# Editing a nanobody against a streptococcal ABC transporter

The surface covered by the nanobody lay across two helical stretches of a Streptococcus ABC transporter sequence, possibly a single domain of the protein. One ran from acidic residues, through small and hydrophobic side chains, to a lysine, while the other mixed glutamines with aliphatic groups. All structures and outcomes here were computed rather than measured, with each edit's effect inferred from a prediction of the interface.

Target: MIEDVIDAINGLIYLIEKFKINGLQVQVDYLKHLEQELRENSVPDLTTRQKMTIYNQLFPPRGGLSDINYWTNDFESRKQINEQLNTLKTVISDYLLLD

Starting nanobody: EVQLVESGGRLVRTGGSLRLSCAASGRTGRILVMGWFRQAPGKEREVVAAIEVVDGSTWHADFVKGRFTISRDNAKNTVYLQMNSLKPEDTAVYYCAAGVPTPTGIRYSYWGQGTQVTVSS

Residues are numbered sequentially along each chain, without an antibody scheme. At the start, the binder's CDR1 touched both helical stretches, CDR2 met target Tyr14 and Lys18, and CDR3 reached target Glu3 and Asp7. Each design was made from the best so far, called the parent.

## Design 1: Y108F

Y108F underperformed the starting nanobody in silico. Neither tyrosine nor phenylalanine at this CDR3 position touched the target consistently, so the contacts did not explain the cost of removing the hydroxyl.

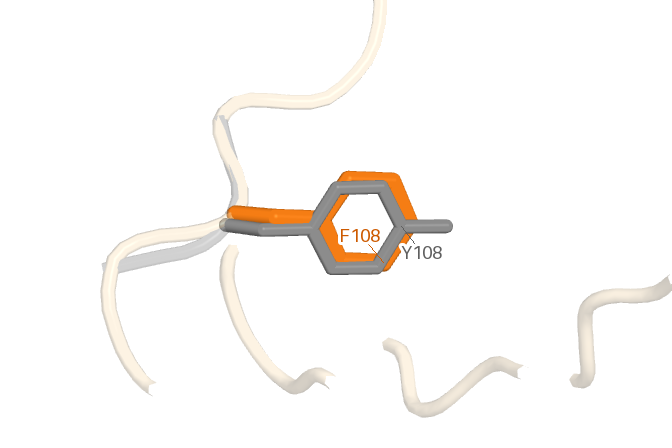
Y108F, with the old side chain gray and the new one orange; target residues, blue in close-ups, are too distant to appear. In every panel, a dashed line is a polar contact in that particular model; the text follows the consensus of the predictions, so the two can differ.

## Design 2: E52D+I106L

E52D+I106L underperformed badly and could not be placed reliably on the target. In the parent, CDR2 Glu52 hydrogen-bonded to target Tyr14 and formed a salt bridge with Lys18, while CDR3 Ile106 made no lasting contact. The shorter aspartate may have missed the lysine, but the two edits were not separated.

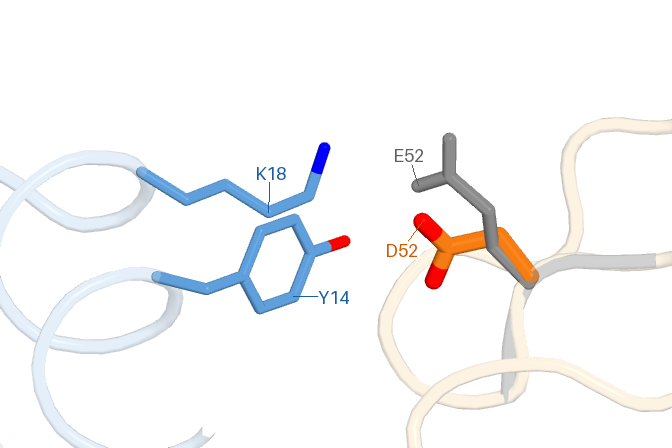
E52D overlaid on the parent's pose, beside target Tyr14 and Lys18.

## Design 3: E52N

Alone, E52N also underperformed by a wide margin, leaving the binding mode uncertain. Asparagine can hydrogen-bond but is shorter than glutamate and uncharged. This suggested that the starting interface, at least, depended on binder Glu52 pairing with target Lys18.

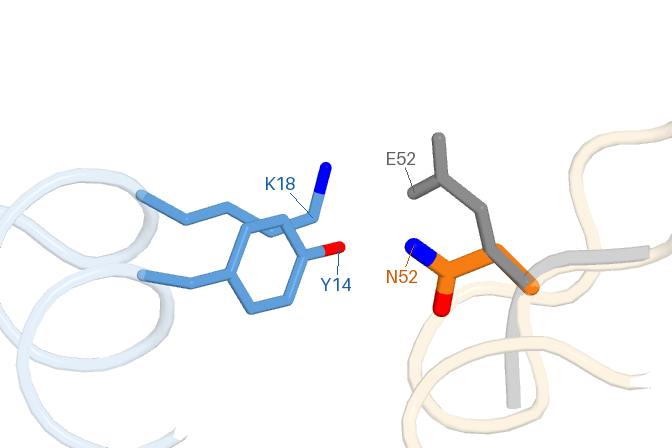
E52N superimposed on the parent's pose, with target Tyr14 and Lys18.

## Design 4: R107N

R107N roughly matched the parent and was not kept. CDR3 Arg107 had formed salt bridges with target Glu3 and Asp7, whereas asparagine made only a hydrogen bond to Asp7. A neutral polar contact apparently sufficed at this acidic patch.

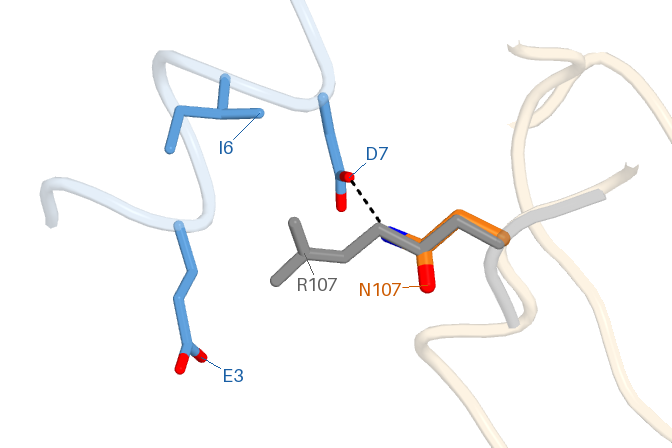
R107N near target Glu3, Ile6 and Asp7.

## Design 5: R30H+P101L

R30H+P101L underperformed severely, with no dependable model of the complex. Histidine, being mostly neutral, would poorly replace the salt bridge from CDR1 Arg30 to target Asp4. Leucine removed the rigid CDR3 proline that had rested against target Tyr14. Either change could have been responsible.

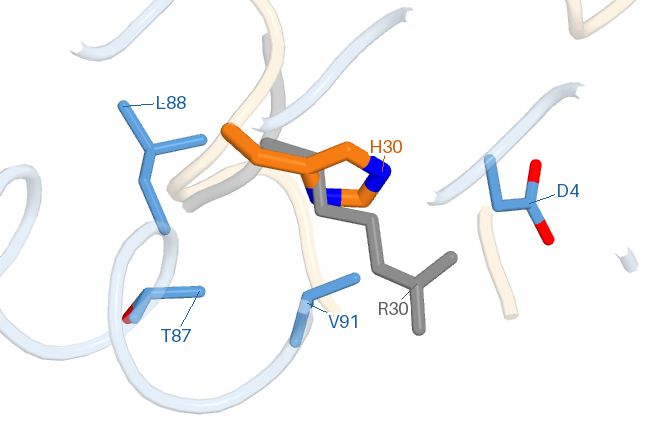
R30H with target Asp4, Thr87, Leu88 and Val91.

## Design 6: R30T+V53T

R30T+V53T outperformed the starting nanobody in silico and became the parent. Binder residue 30 exchanged its salt bridge with target Asp4 for packing against Leu88, a plausible partner for threonine's methyl group. In CDR2, Val53 had made a backbone hydrogen bond to target Gln80, and Thr53 bonded to Gln84 instead. Neither edit could be credited alone, but the salt bridge was evidently dispensable.

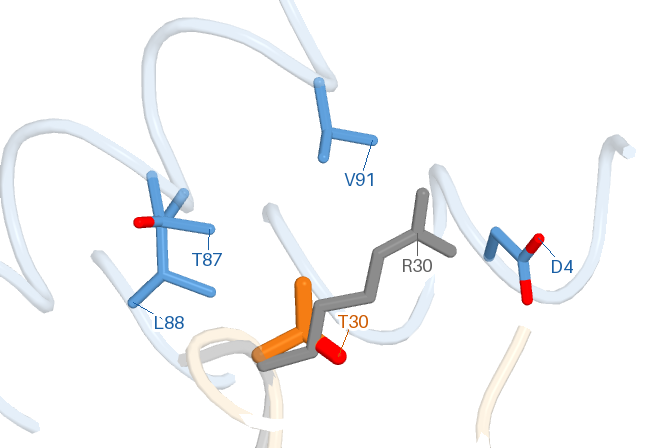
R30T among target Asp4, Thr87, Leu88 and Val91.

## Design 7: T30A+E52D

Against the new parent, T30A+E52D underperformed. Binder Ala30 only grazed target Thr87 and Leu88, and binder Asp52 kept the hydrogen bond to target Tyr14 but lost both the packing on that ring and the Lys18 salt bridge. New contacts from binder Leu32 to target Gln84 and binder Asp55 to target Lys18 apparently did not make up for two shortened side chains.

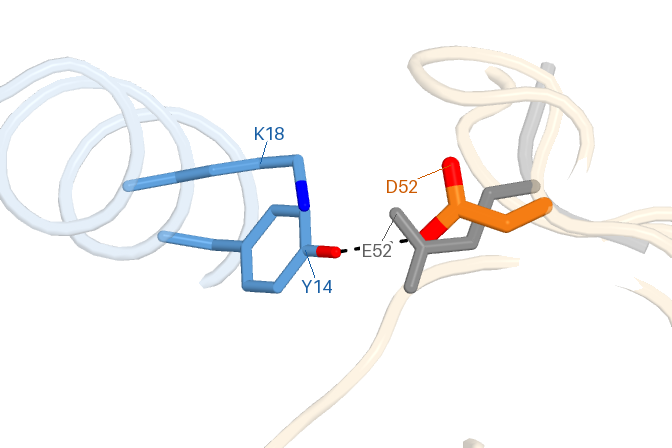
E52D beside target Tyr14 and Lys18.

## Design 8: T30M

The single edit T30M outperformed the parent and was carried forward. Where threonine had leaned on target Leu88, methionine reached Asp4 and Ala8 on one helix and Thr87 and Val91 on the other. Binder Arg27 also settled against target Thr87. The gain probably came from a long, flexible, nonpolar side chain filling the space between the helices.

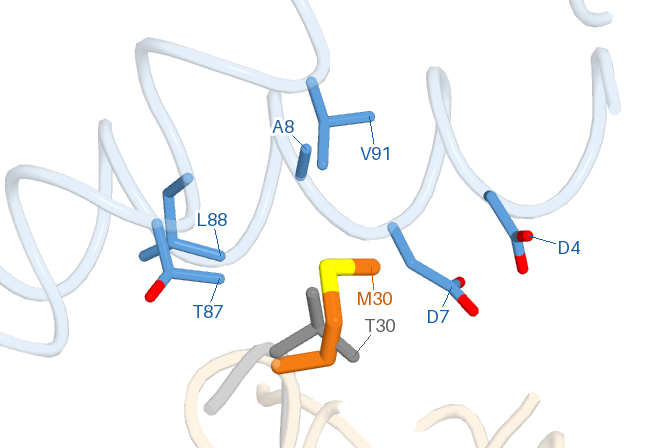
T30M amid target Asp4, Asp7, Ala8, Thr87, Leu88 and Val91.

## Design 9: G29S+L32I+P103N+R107L

G29S+L32I+P103N+R107L underperformed in silico. In CDR1, Ser29 engaged target Gln84 and Thr87 more closely than glycine had, but Ile32 lost leucine's contact with target Gly11, and Met30 traded target Ala8 and Thr87 for Leu88. In CDR3, Asn103 lost proline's slight touch on target Asn10, while Leu107 gave up both salt bridges and merely brushed target Asp7. The cost could have arisen in either loop.

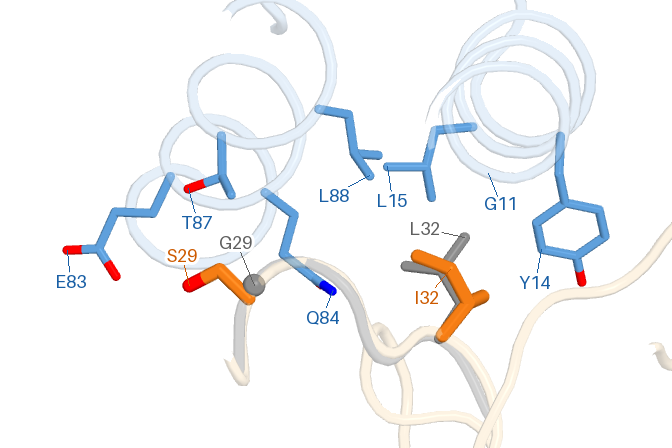
L32I and G29S with target Gly11, Tyr14, Leu15, Gln84 and Thr87.

## Design 10: L32R+E52Y

With L32R+E52Y, the nanobody underperformed greatly and adopted a different pose. Binder Leu32 had covered target Gly11, Tyr14 and Leu15, but arginine found no steady partner. Binder Tyr52 lay against target Asn56, having left Tyr14 and Lys18. The original site probably could not accommodate one or both larger side chains.

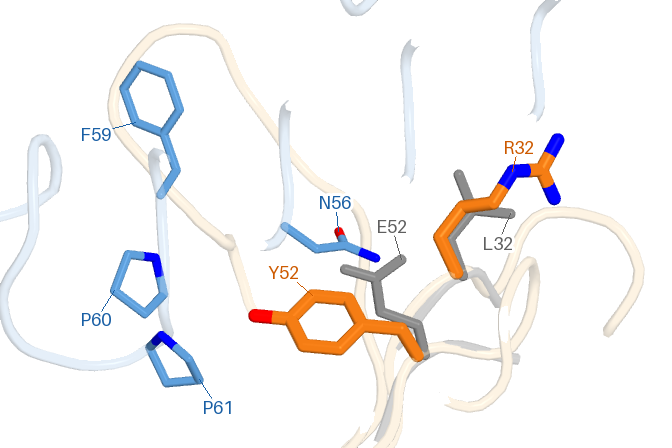
E52Y and L32R, with the parent laid onto the new pose near target Asn56, Phe59, Pro60 and Pro61.

## Design 11: E52D+T53V

E52D+T53V came out about level with the parent, which was retained. Binder Asp52 again held target Tyr14 without bridging to Lys18, and binder Leu32 gained contact with target Gln84. Threonine and valine at binder position 53 made the same backbone hydrogen bond to target Gln80. With Met30 in the binder, the lost salt bridge may have mattered less.

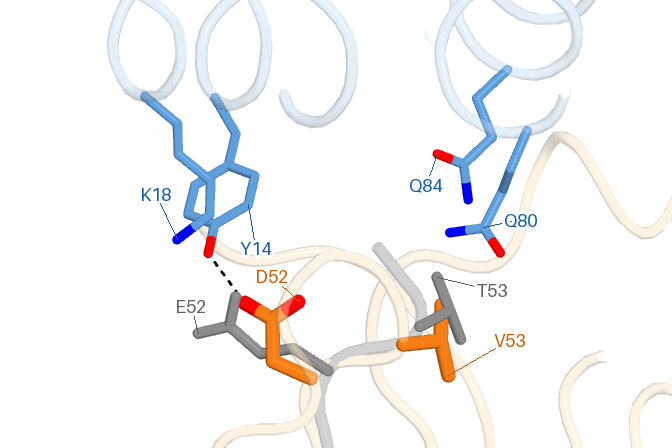
E52D and T53V with target Tyr14, Lys18, Gln80 and Gln84.

## Design 12: R27D+D55S

R27D+D55S markedly underperformed the parent. CDR1 Asp27 lost arginine's packing on target Thr87, and CDR2 Ser55 kept only a faint contact with target Lys18 in place of a salt bridge. Binder Met30 also let go of target Thr87, while binder Val54 exchanged target Lys18 for Ile81. Both loops lost contacts, so the blame could not be assigned.

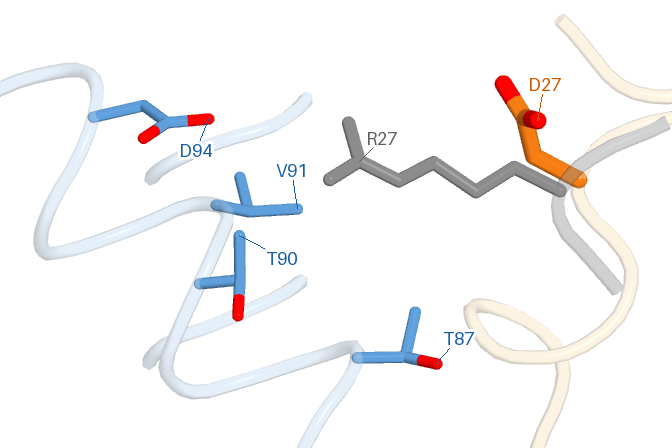
R27D near target Thr87, Thr90, Val91 and Asp94.

## Design 13: P101W+R107K+S109K+Y110H

Together, the CDR3 edits P101W+R107K+S109K+Y110H underperformed. Trp101 still lay on target Tyr14, Lys107 kept only the bridge to target Glu3, and Lys109 replaced a hydrogen bond to target Asp7 with bridges to both acids. However, binder His110 lost tyrosine's hydrogen bond to target Asp4. CDR1 also lost packing on target Thr87 and a backbone bond to Gln84, perhaps outweighing the added charge pairing and some new packing elsewhere.

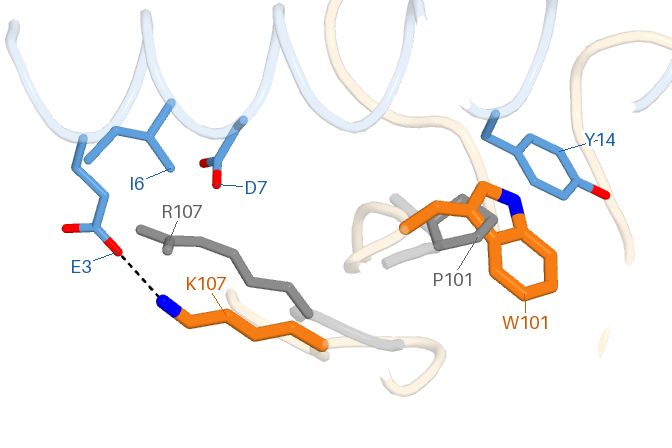
P101W and R107K with target Glu3, Ile6, Asp7 and Tyr14.

## Design 14: L32D

L32D underperformed drastically, and no reliable pose emerged. Binder Leu32 had occupied the nonpolar surface formed by target Gly11, Tyr14 and Leu15. Burying a carboxylate there would strip away its water without supplying a countercharge, a likely reason for the loss.

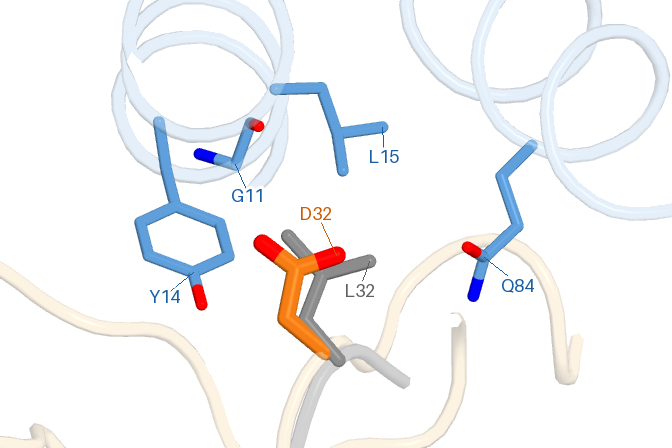
L32D with target Gly11, Tyr14, Leu15 and Gln84.

## Design 15: E52N+V54I+I106Y+R107K

E52N+V54I+I106Y+R107K outperformed the parent in silico, and all four edits were kept. In CDR2, Ile54 retained valine's contacts with target Leu15 and Phe19, left Lys18, and added Tyr14 and Ile81. Binder Asn52 hydrogen-bonded to target Tyr14 without the Lys18 bridge. In CDR3, Lys107 preserved both of arginine's salt bridges, and position 106 still made no steady contact.

Broader hydrophobic packing was a plausible source of the gain, though V54I was not isolated. E52N, so damaging alone in the starting nanobody, was tolerated in this setting.

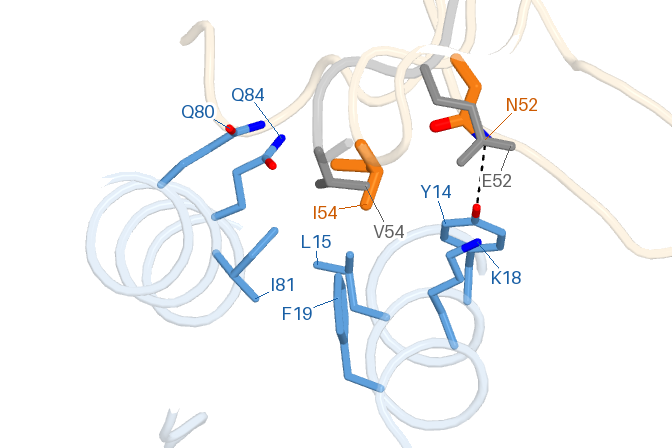
V54I and E52N with target Tyr14, Leu15, Lys18, Phe19 and Ile81.

## Design 16: G29Y+K107Y

G29Y+K107Y heavily underperformed the new parent, and its placement was uncertain. Binder Gly29 had approached closely enough for a backbone hydrogen bond to target Gln84, so a ring may have crowded that spot. The other tyrosine removed the charge that had paired with target Glu3 and Asp7, although neutral asparagine had earlier been tolerated there.

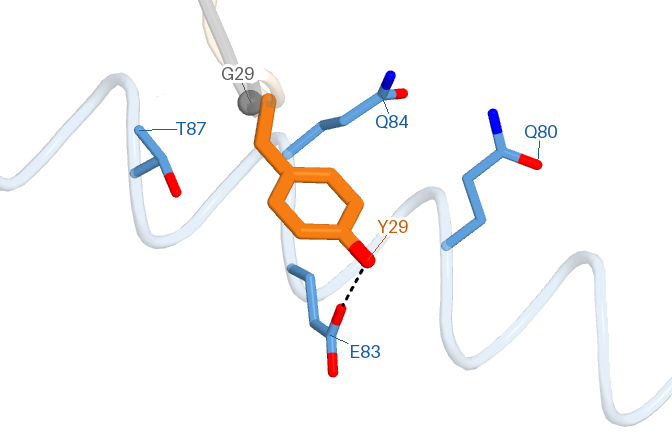
G29Y near target Gln80, Glu83, Gln84 and Thr87.

## Design 17: M30A+I54V

M30A+I54V underperformed in silico. Binder Ala30 only skimmed target Thr87 and Leu88, lacking methionine's reach to Asp4 and Ala8. Binder Val54 regained target Lys18 but lost Ile81. CDR1 also lost the bond from its Gly29 to target Gln84, though its Arg27 gained a salt bridge with target Asp94. The outcome was consistent with a benefit from side chains that span both helices.

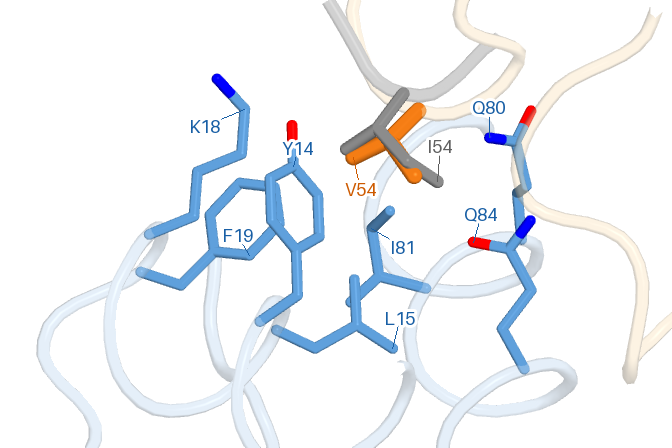
I54V among target Tyr14, Leu15, Lys18, Phe19 and Ile81.

## Design 18: G29Y+L32M+N52Y+T102L

G29Y+L32M+N52Y+T102L underperformed by a large margin and gave no trustworthy pose. In the parent, binder Gly29 and Asn52 hydrogen-bonded to target Gln84 and Tyr14, respectively, while binder Leu32 covered the nonpolar center and Thr102 lay on target Asn10. Crowding was plausible, since tyrosine at either 29 or 52 had accompanied earlier large losses, but neither was tested alone.

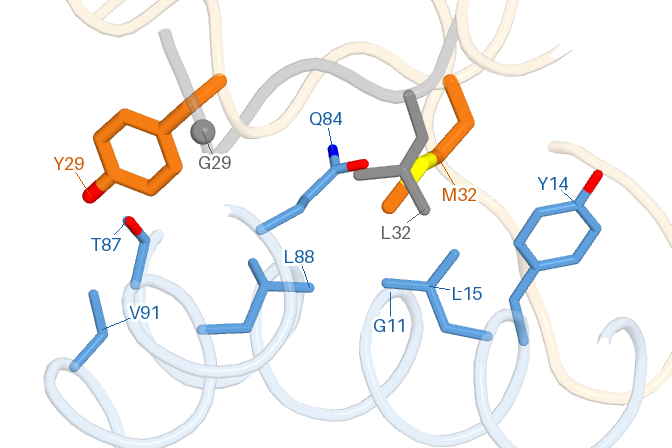
L32M and G29Y with target Gly11, Tyr14, Leu15, Gln84 and Thr87.

## Design 19: M30N+I54K

M30N+I54K underperformed sharply, and the complex could not be modelled with confidence. Binder Met30 had stretched from target Ala8 to Thr87, and binder Ile54 had sat among target Tyr14, Leu15, Phe19 and Ile81. A short amide and a charged amine probably suited these largely nonpolar surroundings poorly, though their separate effects were unknown.

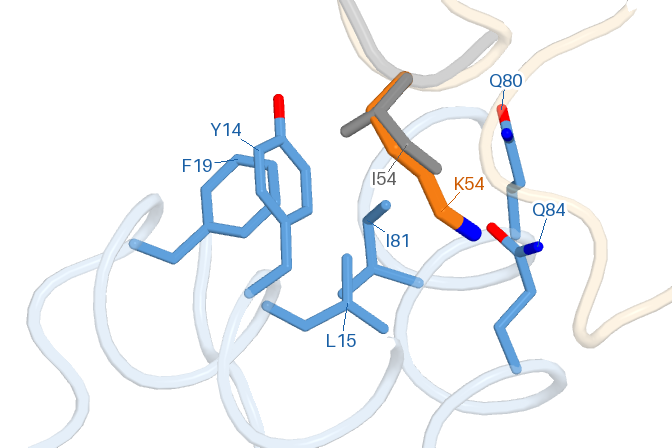
I54K laid onto the parent's pose, with target Tyr14, Leu15, Phe19 and Ile81.

## The final nanobody

Design 15 was the best overall and far outperformed the start in silico, with a confidently predicted interface. It carried R30M+E52N+V53T+V54I+I106Y+R107K.

Final nanobody: EVQLVESGGRLVRTGGSLRLSCAASGRTGMILVMGWFRQAPGKEREVVAAINTIDGSTWHADFVKGRFTISRDNAKNTVYLQMNSLKPEDTAVYYCAAGVPTPTGYKYSYWGQGTQVTVSS

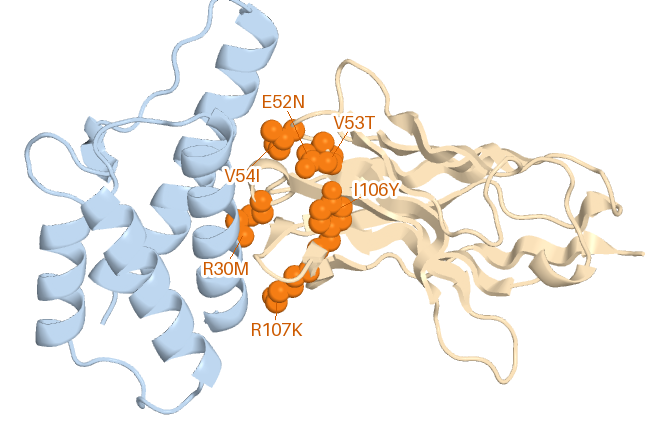
The final complex, with the target pale blue, the binder pale orange and side chains that differ from the start as orange spheres.

## What this target wants from a binder

The predictions favored hydrophobic side chains at three binder positions. Met30 spanned the helices at target Asp4, Ala8 and Thr87, binder Leu32 covered target Gly11, Tyr14 and Leu15, and binder Ile54 reached from that patch to target Phe19 and Ile81. Single edits supported the choices at 30 and 32, whereas the case for isoleucine rested on combinations.

Around this core, the favored models used polar contacts. The CDR1 backbone bonded to target Gln84, binder Asp55 paired with target Lys18, and binder Arg27 and Tyr110 engaged target Asp4. Binder position 52 suited a hydrogen-bond partner for target Tyr14, with glutamate preferred at the start and aspartate or asparagine tolerated later alongside other edits. Lysine or arginine at binder position 107 complemented target Glu3 and Asp7, although asparagine did about as well in the starting nanobody.

The predictions argued against charge at binder positions 32 and 54, alanine or asparagine at 30, tyrosine at 29 or 52, and replacing Arg27 and Asp55 together, with most of these warnings coming from combined edits. They also favored keeping binder Tyr108, even though it made no steady contact with the target.